Our target is a PR-Set7-like histone-lysine N-methyltransferase from the fish group Clupeocephala, possibly just one domain of it. The site combines a helical stretch, rich in alanines and charged residues, with aromatic side chains on the neighboring strands and loops. Every structure here, and every gain or loss in binding, comes from computation rather than experiment.

Here is the target: MNPKGVCPEEEALHFIASEKDKDIFQKKFISEDKGHGVIATRNIEPGEFLLEYVGRHISGSEGEDLVKEYSAEDAAFLHFYNFQGQNFCIDGSKDTARLGRFINDDHIKPNSKIKIILDEQQKPHLCVFAMTEILAGEEIVYNYENPNCQWRQMKK

And here is the starting minibinder, 63 residues long: MAGFFFFIMVRMLKKNFPDISEEELQEFAEKMRAVGDAASKKEKIKILQEIMEELKERRKRRQ

Modelled complex:
Amino acid sequence: MNPKGVCPEEEALHFIASEKDKDIFQKKFISEDKGHGVIATRNIEPGEFLLEYVGRHISGSEGEDLVKEYSAEDAAFLHFYNFQGQNFCIDGSKDTARLGRFINDDHIKPNSKIKIILDEQQKPHLCVFAMTEILAGEEIVYNYENPNCQWRQMKK
Amino acid sequence: MAGFFFFIMVRMLKKNFPDISEEELQEFAEKMRAVGDAASKKEKIKILQEIMEELKERRKRRQ
Repeated sequence: MNPKGVCPEEEALHFIASEKDKDIFQKKFISEDKGHGVIATRNIEPGEFLLEYVGRHISGSEGEDLVKEYSAEDAAFLHFYNFQGQNFCIDGSKDTARLGRFINDDHIKPNSKIKIILDEQQKPHLCVFAMTEILAGEEIVYNYENPNCQWRQMKK
Repeated sequence: MAGFFFFIMVRMLKKNFPDISEEELQEFAEKMRAVGDAASKKEKIKILQEIMEELKERRKRRQ
């Protein structure tokens, strides 16, 4: 919980609207295999809002076409998700100062998860929240195969 | 069940290669499963792109 009484989802909405990242993260080269990742610069409590996965909002079909057209490096920044039975994609391949697109996946020991947060216009945003305590110096990681990919399970 | 990339692969293969045979689909599904959970997102995308290029080449040889 946020020490100031603001719930994590309300904090996410604030940063969505301001179009800025929280000043508690840094981009860092992790290894040859992972490339760059995102490091916490202070301790983070479970449930706390971290970062938004920012990019160009496109349809799932458009994202699939881009997987074909992009280099593997750029296509790795395409983030697919299902919302209300429809497939969407966020194209994070553009180089910006925003950090969310650099968060690496970890299928074994993630410390964060993605949630869909609706803004005032009911537009979905992919926001990352801590699952566990994250100490200063630790890398933020989530499981890309998260439960928000529910379209396969929502058929009738 | 296979993860999110398996589903995306199947959709893309059927969309881009409507004449794909069940044998071809099974062949490339097994190739993607063999990559494993430890593989990075980038590595899985590379394999998918390679599969699509191979299917494209097969279609050229049929003509």

The binder's first helix lies against target F80, Y144 and E64, and its third against target A72, A75 and A76. Each step makes one or more swaps in the best binder so far, which we call the incumbent.

We begin with F5L, which is expected to raise affinity for the target. In the first helix, phenylalanine rests against target Y144. Leucine keeps that contact and adds a backbone hydrogen bond to E145, while binder K15 gains a salt bridge to target E64. Perhaps the smaller hydrophobic side chain lets the backbone settle closer. This becomes the incumbent.

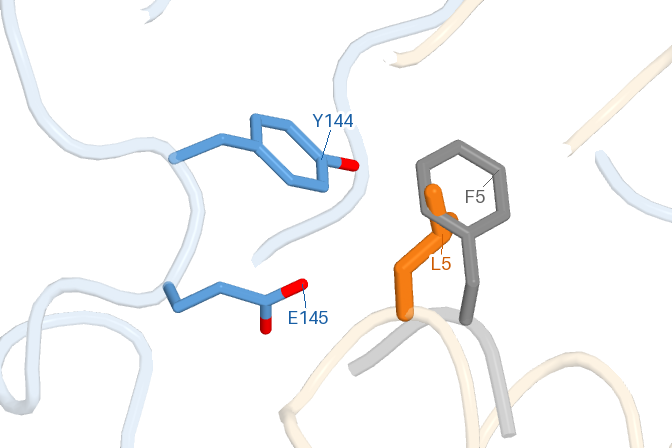
F5L beside target Y144 and E145, with the old side chain in gray, the new one in orange and target residues in blue. Only one of the repeated predictions is pictured each time, with dashes for its possible hydrogen bonds; some don't hold up in repeat predictions, and the text doesn't count them.

Predicted affinity for the M12Y variant goes down sharply. Methionine, in the first helix, lies across target E64 and V67, but with tyrosine the binder cannot be placed reliably. A rigid ring may not fit where a flexible chain does. We keep M12.

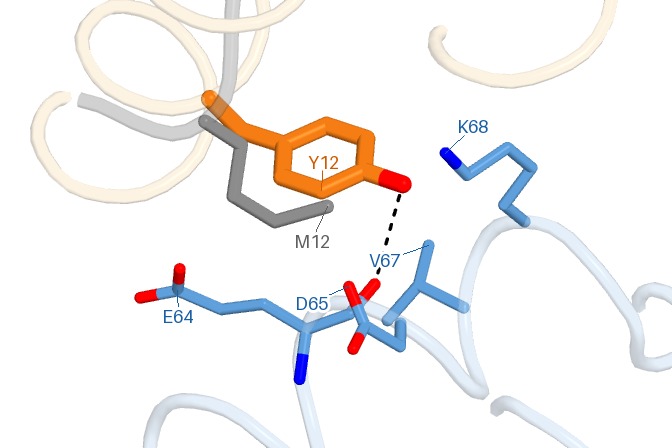
M12Y with target E64, D65, V67 and K68.

Swapping in A38F, K44I and K46S should leave us a roughly equal binder. F38, in a loop, reaches target I108. In the third helix, I44 meets target W151, while S46 only grazes A72, which lysine leaned on. The binder moves, and its F4 trades target Y144 and E145 for N82 and N87. Gains and losses seem to cancel, so the incumbent stays.

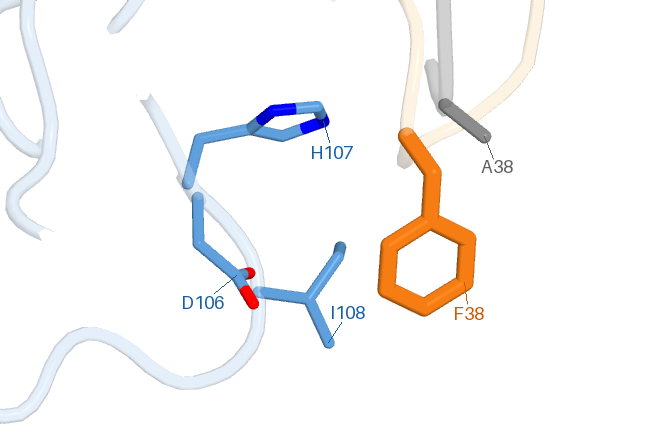
A38F near target D106, H107 and I108.

With A2H and D37L, the predicted hold on the target is far looser. Both are loop positions at the fringe, A2 skimming target W151 and R152, and D37 skimming H107. No dependable arrangement emerges for the variant. Such light contacts hardly explain that, and we cannot tell which swap is responsible. We drop both.

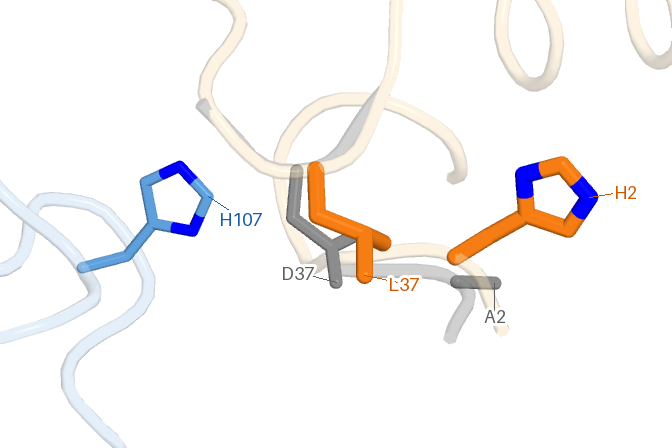
D37L and A2H, with the variant laid onto the earlier design's pose and target H107 drawn.

M52T is expected to lower affinity. From the third helix, methionine reaches target K68, and the shorter threonine apparently cannot. Binder F4 also loses its packing with target Y144 and E145, though it finds M154, and binder K44 gains a salt bridge to E145. M52 stays.

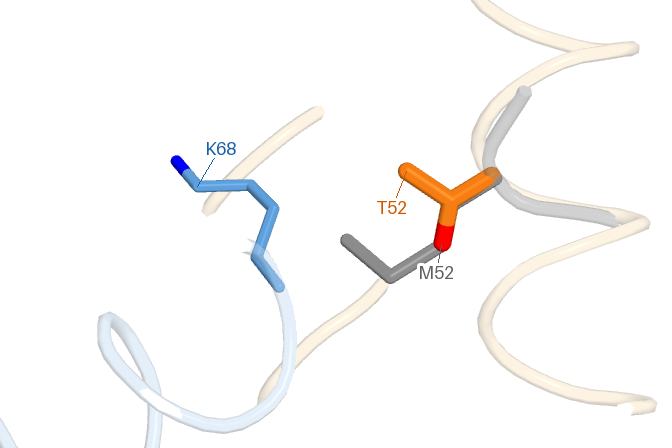
M52T with target K68.

For L5R, predicted affinity falls steeply. Arginine still touches target Y144 and hydrogen-bonds to H79, but the backbone bonds from binder positions 4 and 5 to target E145 disappear. The binder repositions, making new contacts with target W151 and K155. A long, charged side chain seems to unseat this end of the helix, so we keep leucine.

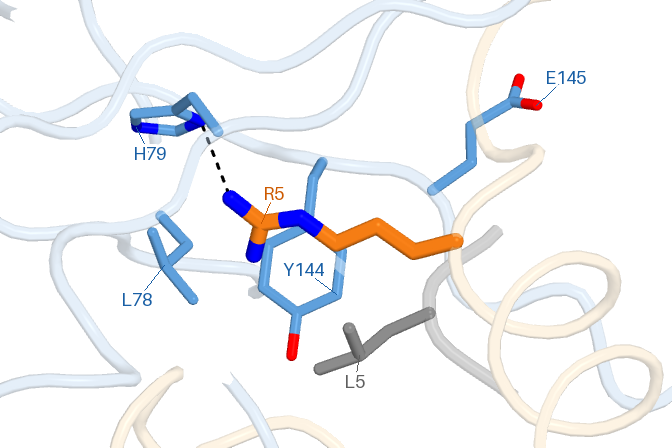
L5R among target L78, H79, Y144 and E145.

Swapping in F4H, L5H and I8F, all in the first helix, is predicted to give a weaker binder. F8 now covers target E64, V67 and F80, and H5 hydrogen-bonds to Y144. But H4 gives up phenylalanine's contact with F80, and neither histidine keeps the backbone bond to E145. As the binder shifts, its K41 lets go of the target backbone at A76 and L78. Polar rings may suit this aromatic patch poorly, though no swap is isolated. The incumbent stands.

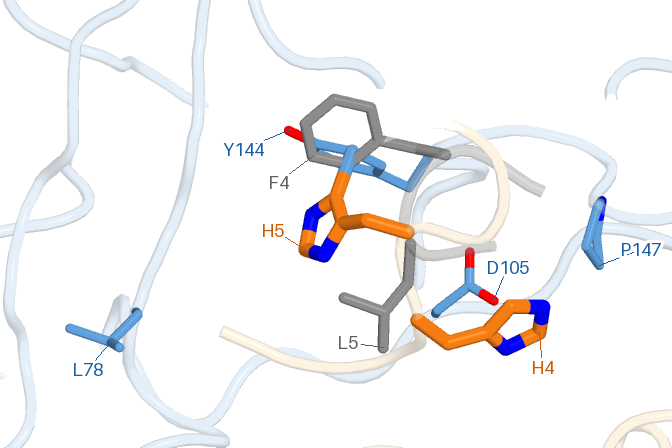
F4H and L5H, with the old binder laid onto the new pose, near target L78, D105, Y144 and P147.

Now F4I with R11H, and the modelled hold is tighter. I4 preserves the packing against target F80 and Y144 and the backbone bond to E145. Farther along the helix, H11 replaces arginine's salt bridge to target E64 with a hydrogen bond and close packing. Binder E43 also no longer sits near the like-charged target D33. More compact side chains may fit better here, but the pair shares the credit, and both enter the incumbent.

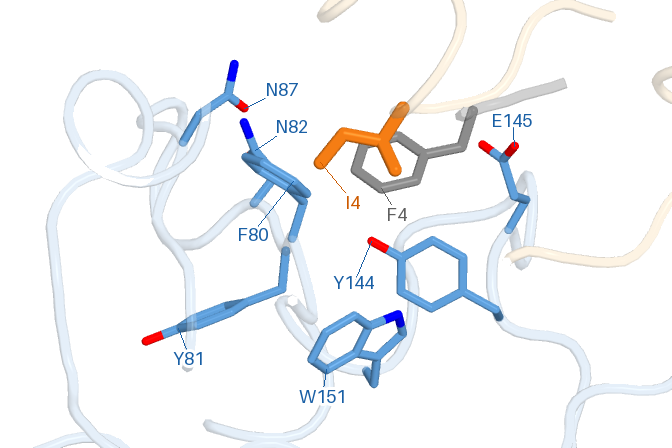
F4I among target F80, Y81, N82, Y144 and E145.

K14R is expected to reduce affinity. Neither side chain at this first-helix position holds onto the target, so local contacts offer no explanation. Elsewhere, binder I4 loses target F80, binder K15 loses its hydrogen bond to target S61, and binder E43 again approaches target D33. We keep the lysine.

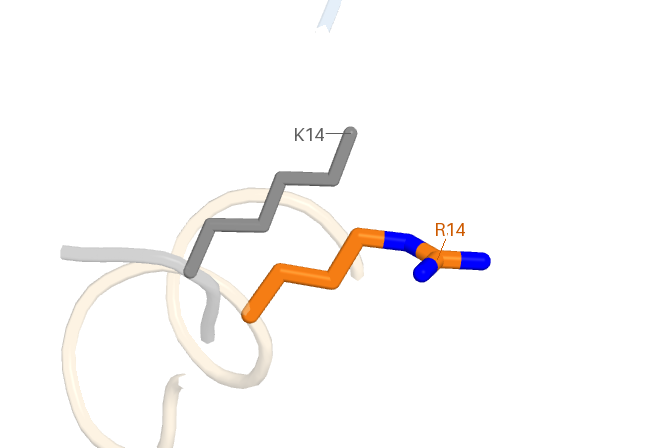
K14R, with no target residue close enough to draw.

Predicted affinity for L5Q drops a long way. Leucine nestles against target Y144 and E145, whereas glutamine only brushes Y144. The binder slips, losing both backbone bonds to E145 and the hydrogen bond from its H11 to target E64. Together with the arginine result, this suggests that position 5 wants a nonpolar side chain. L5 remains.

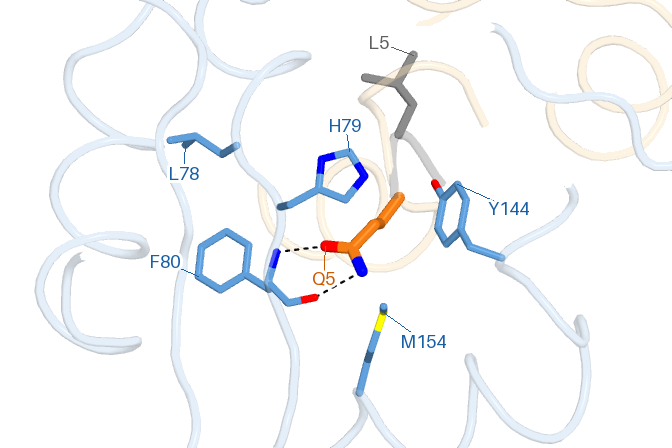
L5Q, with the old binder laid onto the new pose, near target L78, H79, F80 and Y144.

Bringing in R33M and S40T should leave binding about as strong. Position 33, in the second helix, has no lasting target contact either way, and T40 loses only serine's faint loop contact with target D105. Binder I8 gains target N87 while I4 loses Y144. These positions seem peripheral, and we adopt neither swap.

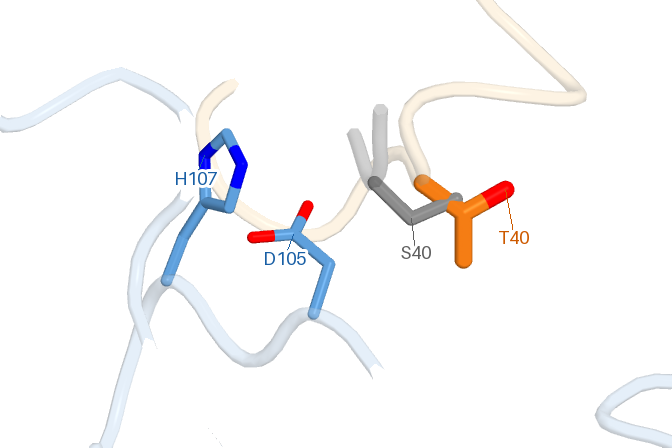
S40T near target D105 and H107.

With I45E, the computed grip is much looser. Isoleucine, in the third helix, sits against target A75, and with glutamate there is no trustworthy model of the complex. An alanine surface offers a carboxylate nothing to pair with, which is a likely cause. We keep I45.

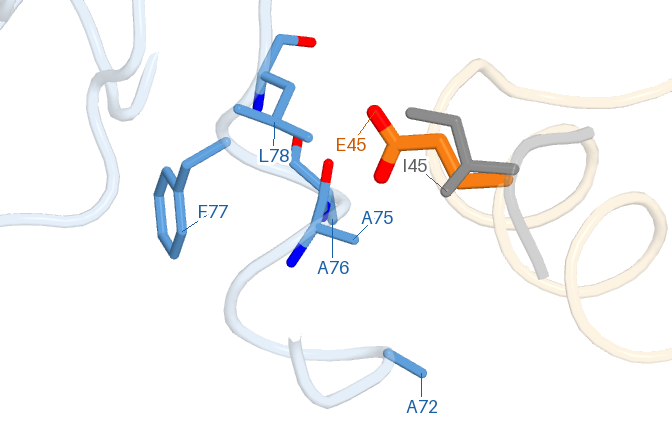
I45E, laid onto the earlier design's pose, with target A72, A75, A76 and L78.

G3Y with L5H is expected to lower affinity greatly. In the opening loop, Y3 reaches target Y144 and E145 and forms a backbone-to-backbone hydrogen bond with F80, where glycine hardly engaged. But H5 retains only a trace of contact with E145. The displaced binder loses its backbone bonds to E145 and the bond from H11 to target E64. That resembles the glutamine result, although Y3 may contribute. Neither is kept.

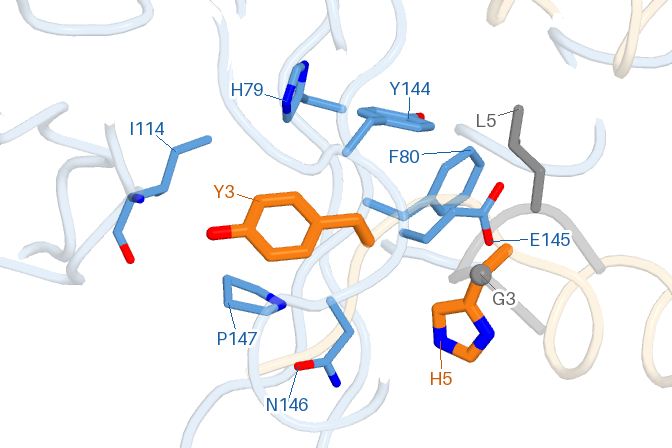
G3Y and L5H, with the old binder laid onto the new pose, near target H79, F80, Y144 and E145.

Predicted affinity for I45R goes far down. Arginine replaces the isoleucine facing target A75, and the binder finds no convincing placement. Since both charges fare badly, this spot probably needs a compact hydrophobic side chain. The incumbent is unchanged.

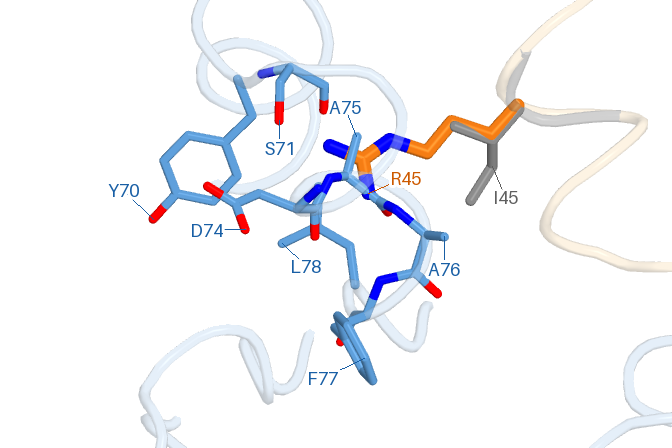
I45R, laid onto the earlier design's pose, with target Y70, D74, A75 and A76.

Swapping in K41P leaves a weaker binder in the prediction. At the start of the third helix, lysine lies along target A76 and Y144, hydrogen-bonds to the backbone of A76, and makes a backbone bond to D105. Proline, which cannot donate a hydrogen bond, keeps only Y144. The binder reorients, its M1 finding target A76, F77 and I103 while the backbone bonds to E145 break. K41 stays.

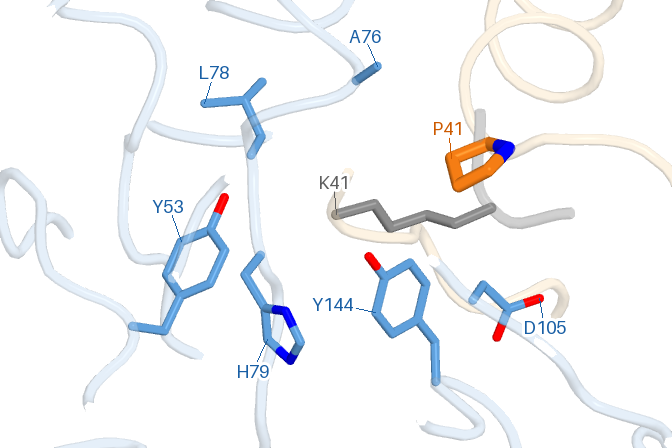
K41P with target A76, L78, D105 and Y144.

Take L5I, G36S and K41N together, and the predicted hold is looser. I5 still meets target Y144 and E145, but the binder moves and positions 4 and 5 lose their backbone bonds to E145. Loop position 36 stays out of contact. N41 touches target A76 without lysine's hydrogen bonds. Lysine's reach may matter, as may leucine's exact shape, but we cannot separate them, and the set is dropped.

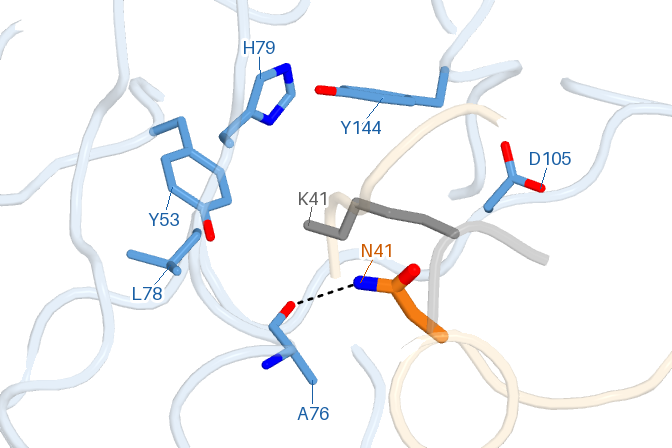
K41N with target A76, L78, D105 and Y144.

K42L, K46R and Q49K, all in the third helix, are expected to raise affinity. L42 spreads over target A72, E73 and A76, where lysine met only A76. R46 forms a salt bridge to target E73 from a previously idle position. K49 keeps glutamine's hydrogen bonds to the target backbone at V67 and Y70, adds K68, and leans on A72. Its amine plausibly suits the carbonyls exposed where that target helix ends. No single swap can claim the gain, and all three join the incumbent.

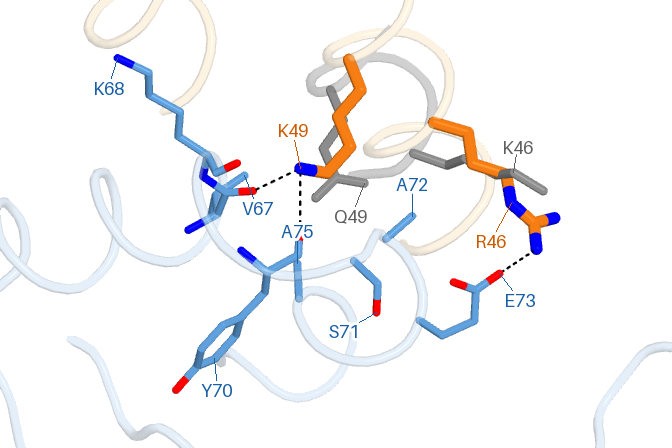
Q49K and K46R with target V67, K68, Y70, A72 and E73.

Predicted affinity for F7D with K14R stays about the same. Neither first-helix position engages the target consistently, before or after, though binder A38 gains a backbone bond to target H107. K14R alone lowered the prediction earlier, so its effect may depend on context. We leave both out.

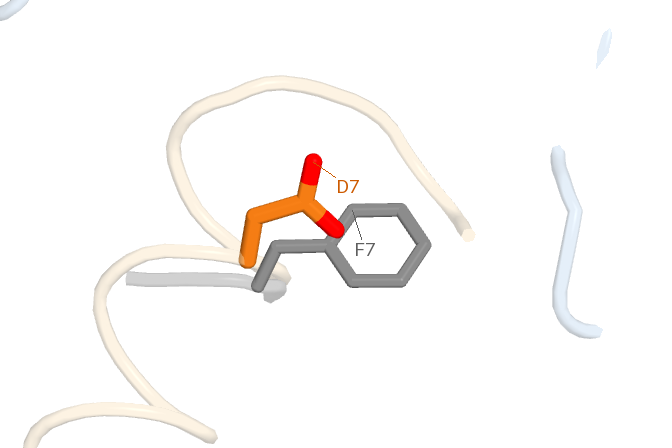
F7D, with no target residue near enough to draw.

Swapping in V10M should leave an about equally good binder. Neither valine nor methionine makes lasting target contact from this first-helix position, which probably explains the indifference. We keep V10.

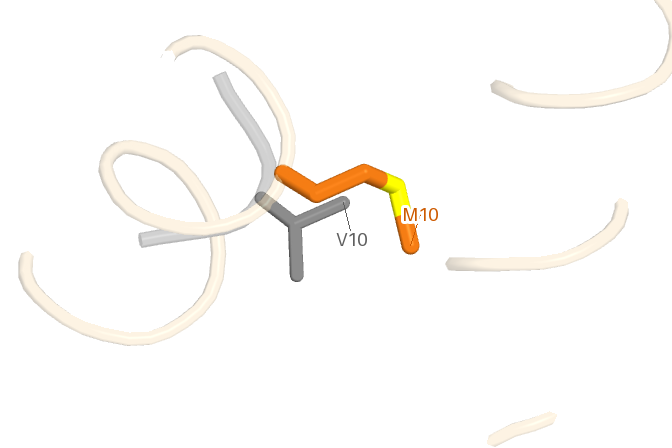
V10M, with no target residue close enough to show.

The best design overall therefore carries F4I, F5L, R11H, K42L, K46R and Q49K. It is predicted to bind far better than the starting design, with a confidently modelled interface.

Its sequence is: MAGILFFIMVHMLKKNFPDISEEELQEFAEKMRAVGDAASKLEKIRILKEIMEELKERRKRRQ

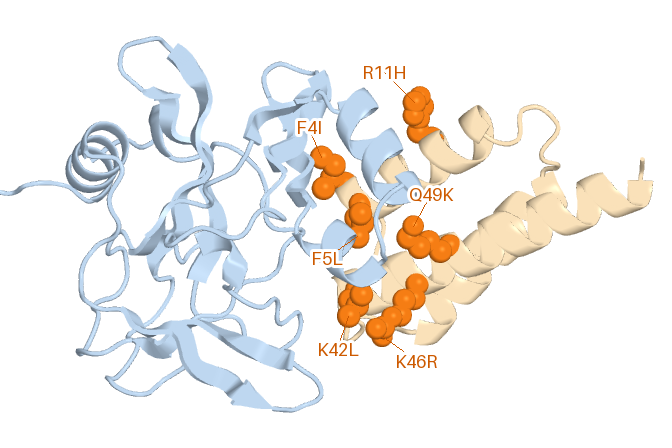
The whole final complex, with the target in pale blue, the binder in pale orange and the side chains changed from the start as orange spheres.

So what does this target want? On the binder's first helix, the predictions favor nonpolar residues at the aromatic patch: I4 and I8 against target F80, and L5 against Y144, with the backbone able to bond to E145. Next come a flexible M12 over target V67 and polar partners for the nearby charges, with H11 meeting target E64, K15 meeting D65 and N16 meeting K68.

On the third helix, they favor hydrophobic L42 and I45 over the target's alanines, R46 opposite target E73, and lysines at 41 and 49 that can reach the target backbone. Methionine is also preferred to threonine at 52, although its contact is absent from the final model.

The predictions argue against polar or charged side chains at binder position 5, either charge at 45, tyrosine at 12, and short replacements at 41. Above all, they disfavor new contacts that come at the cost of the backbone bonding to target E145.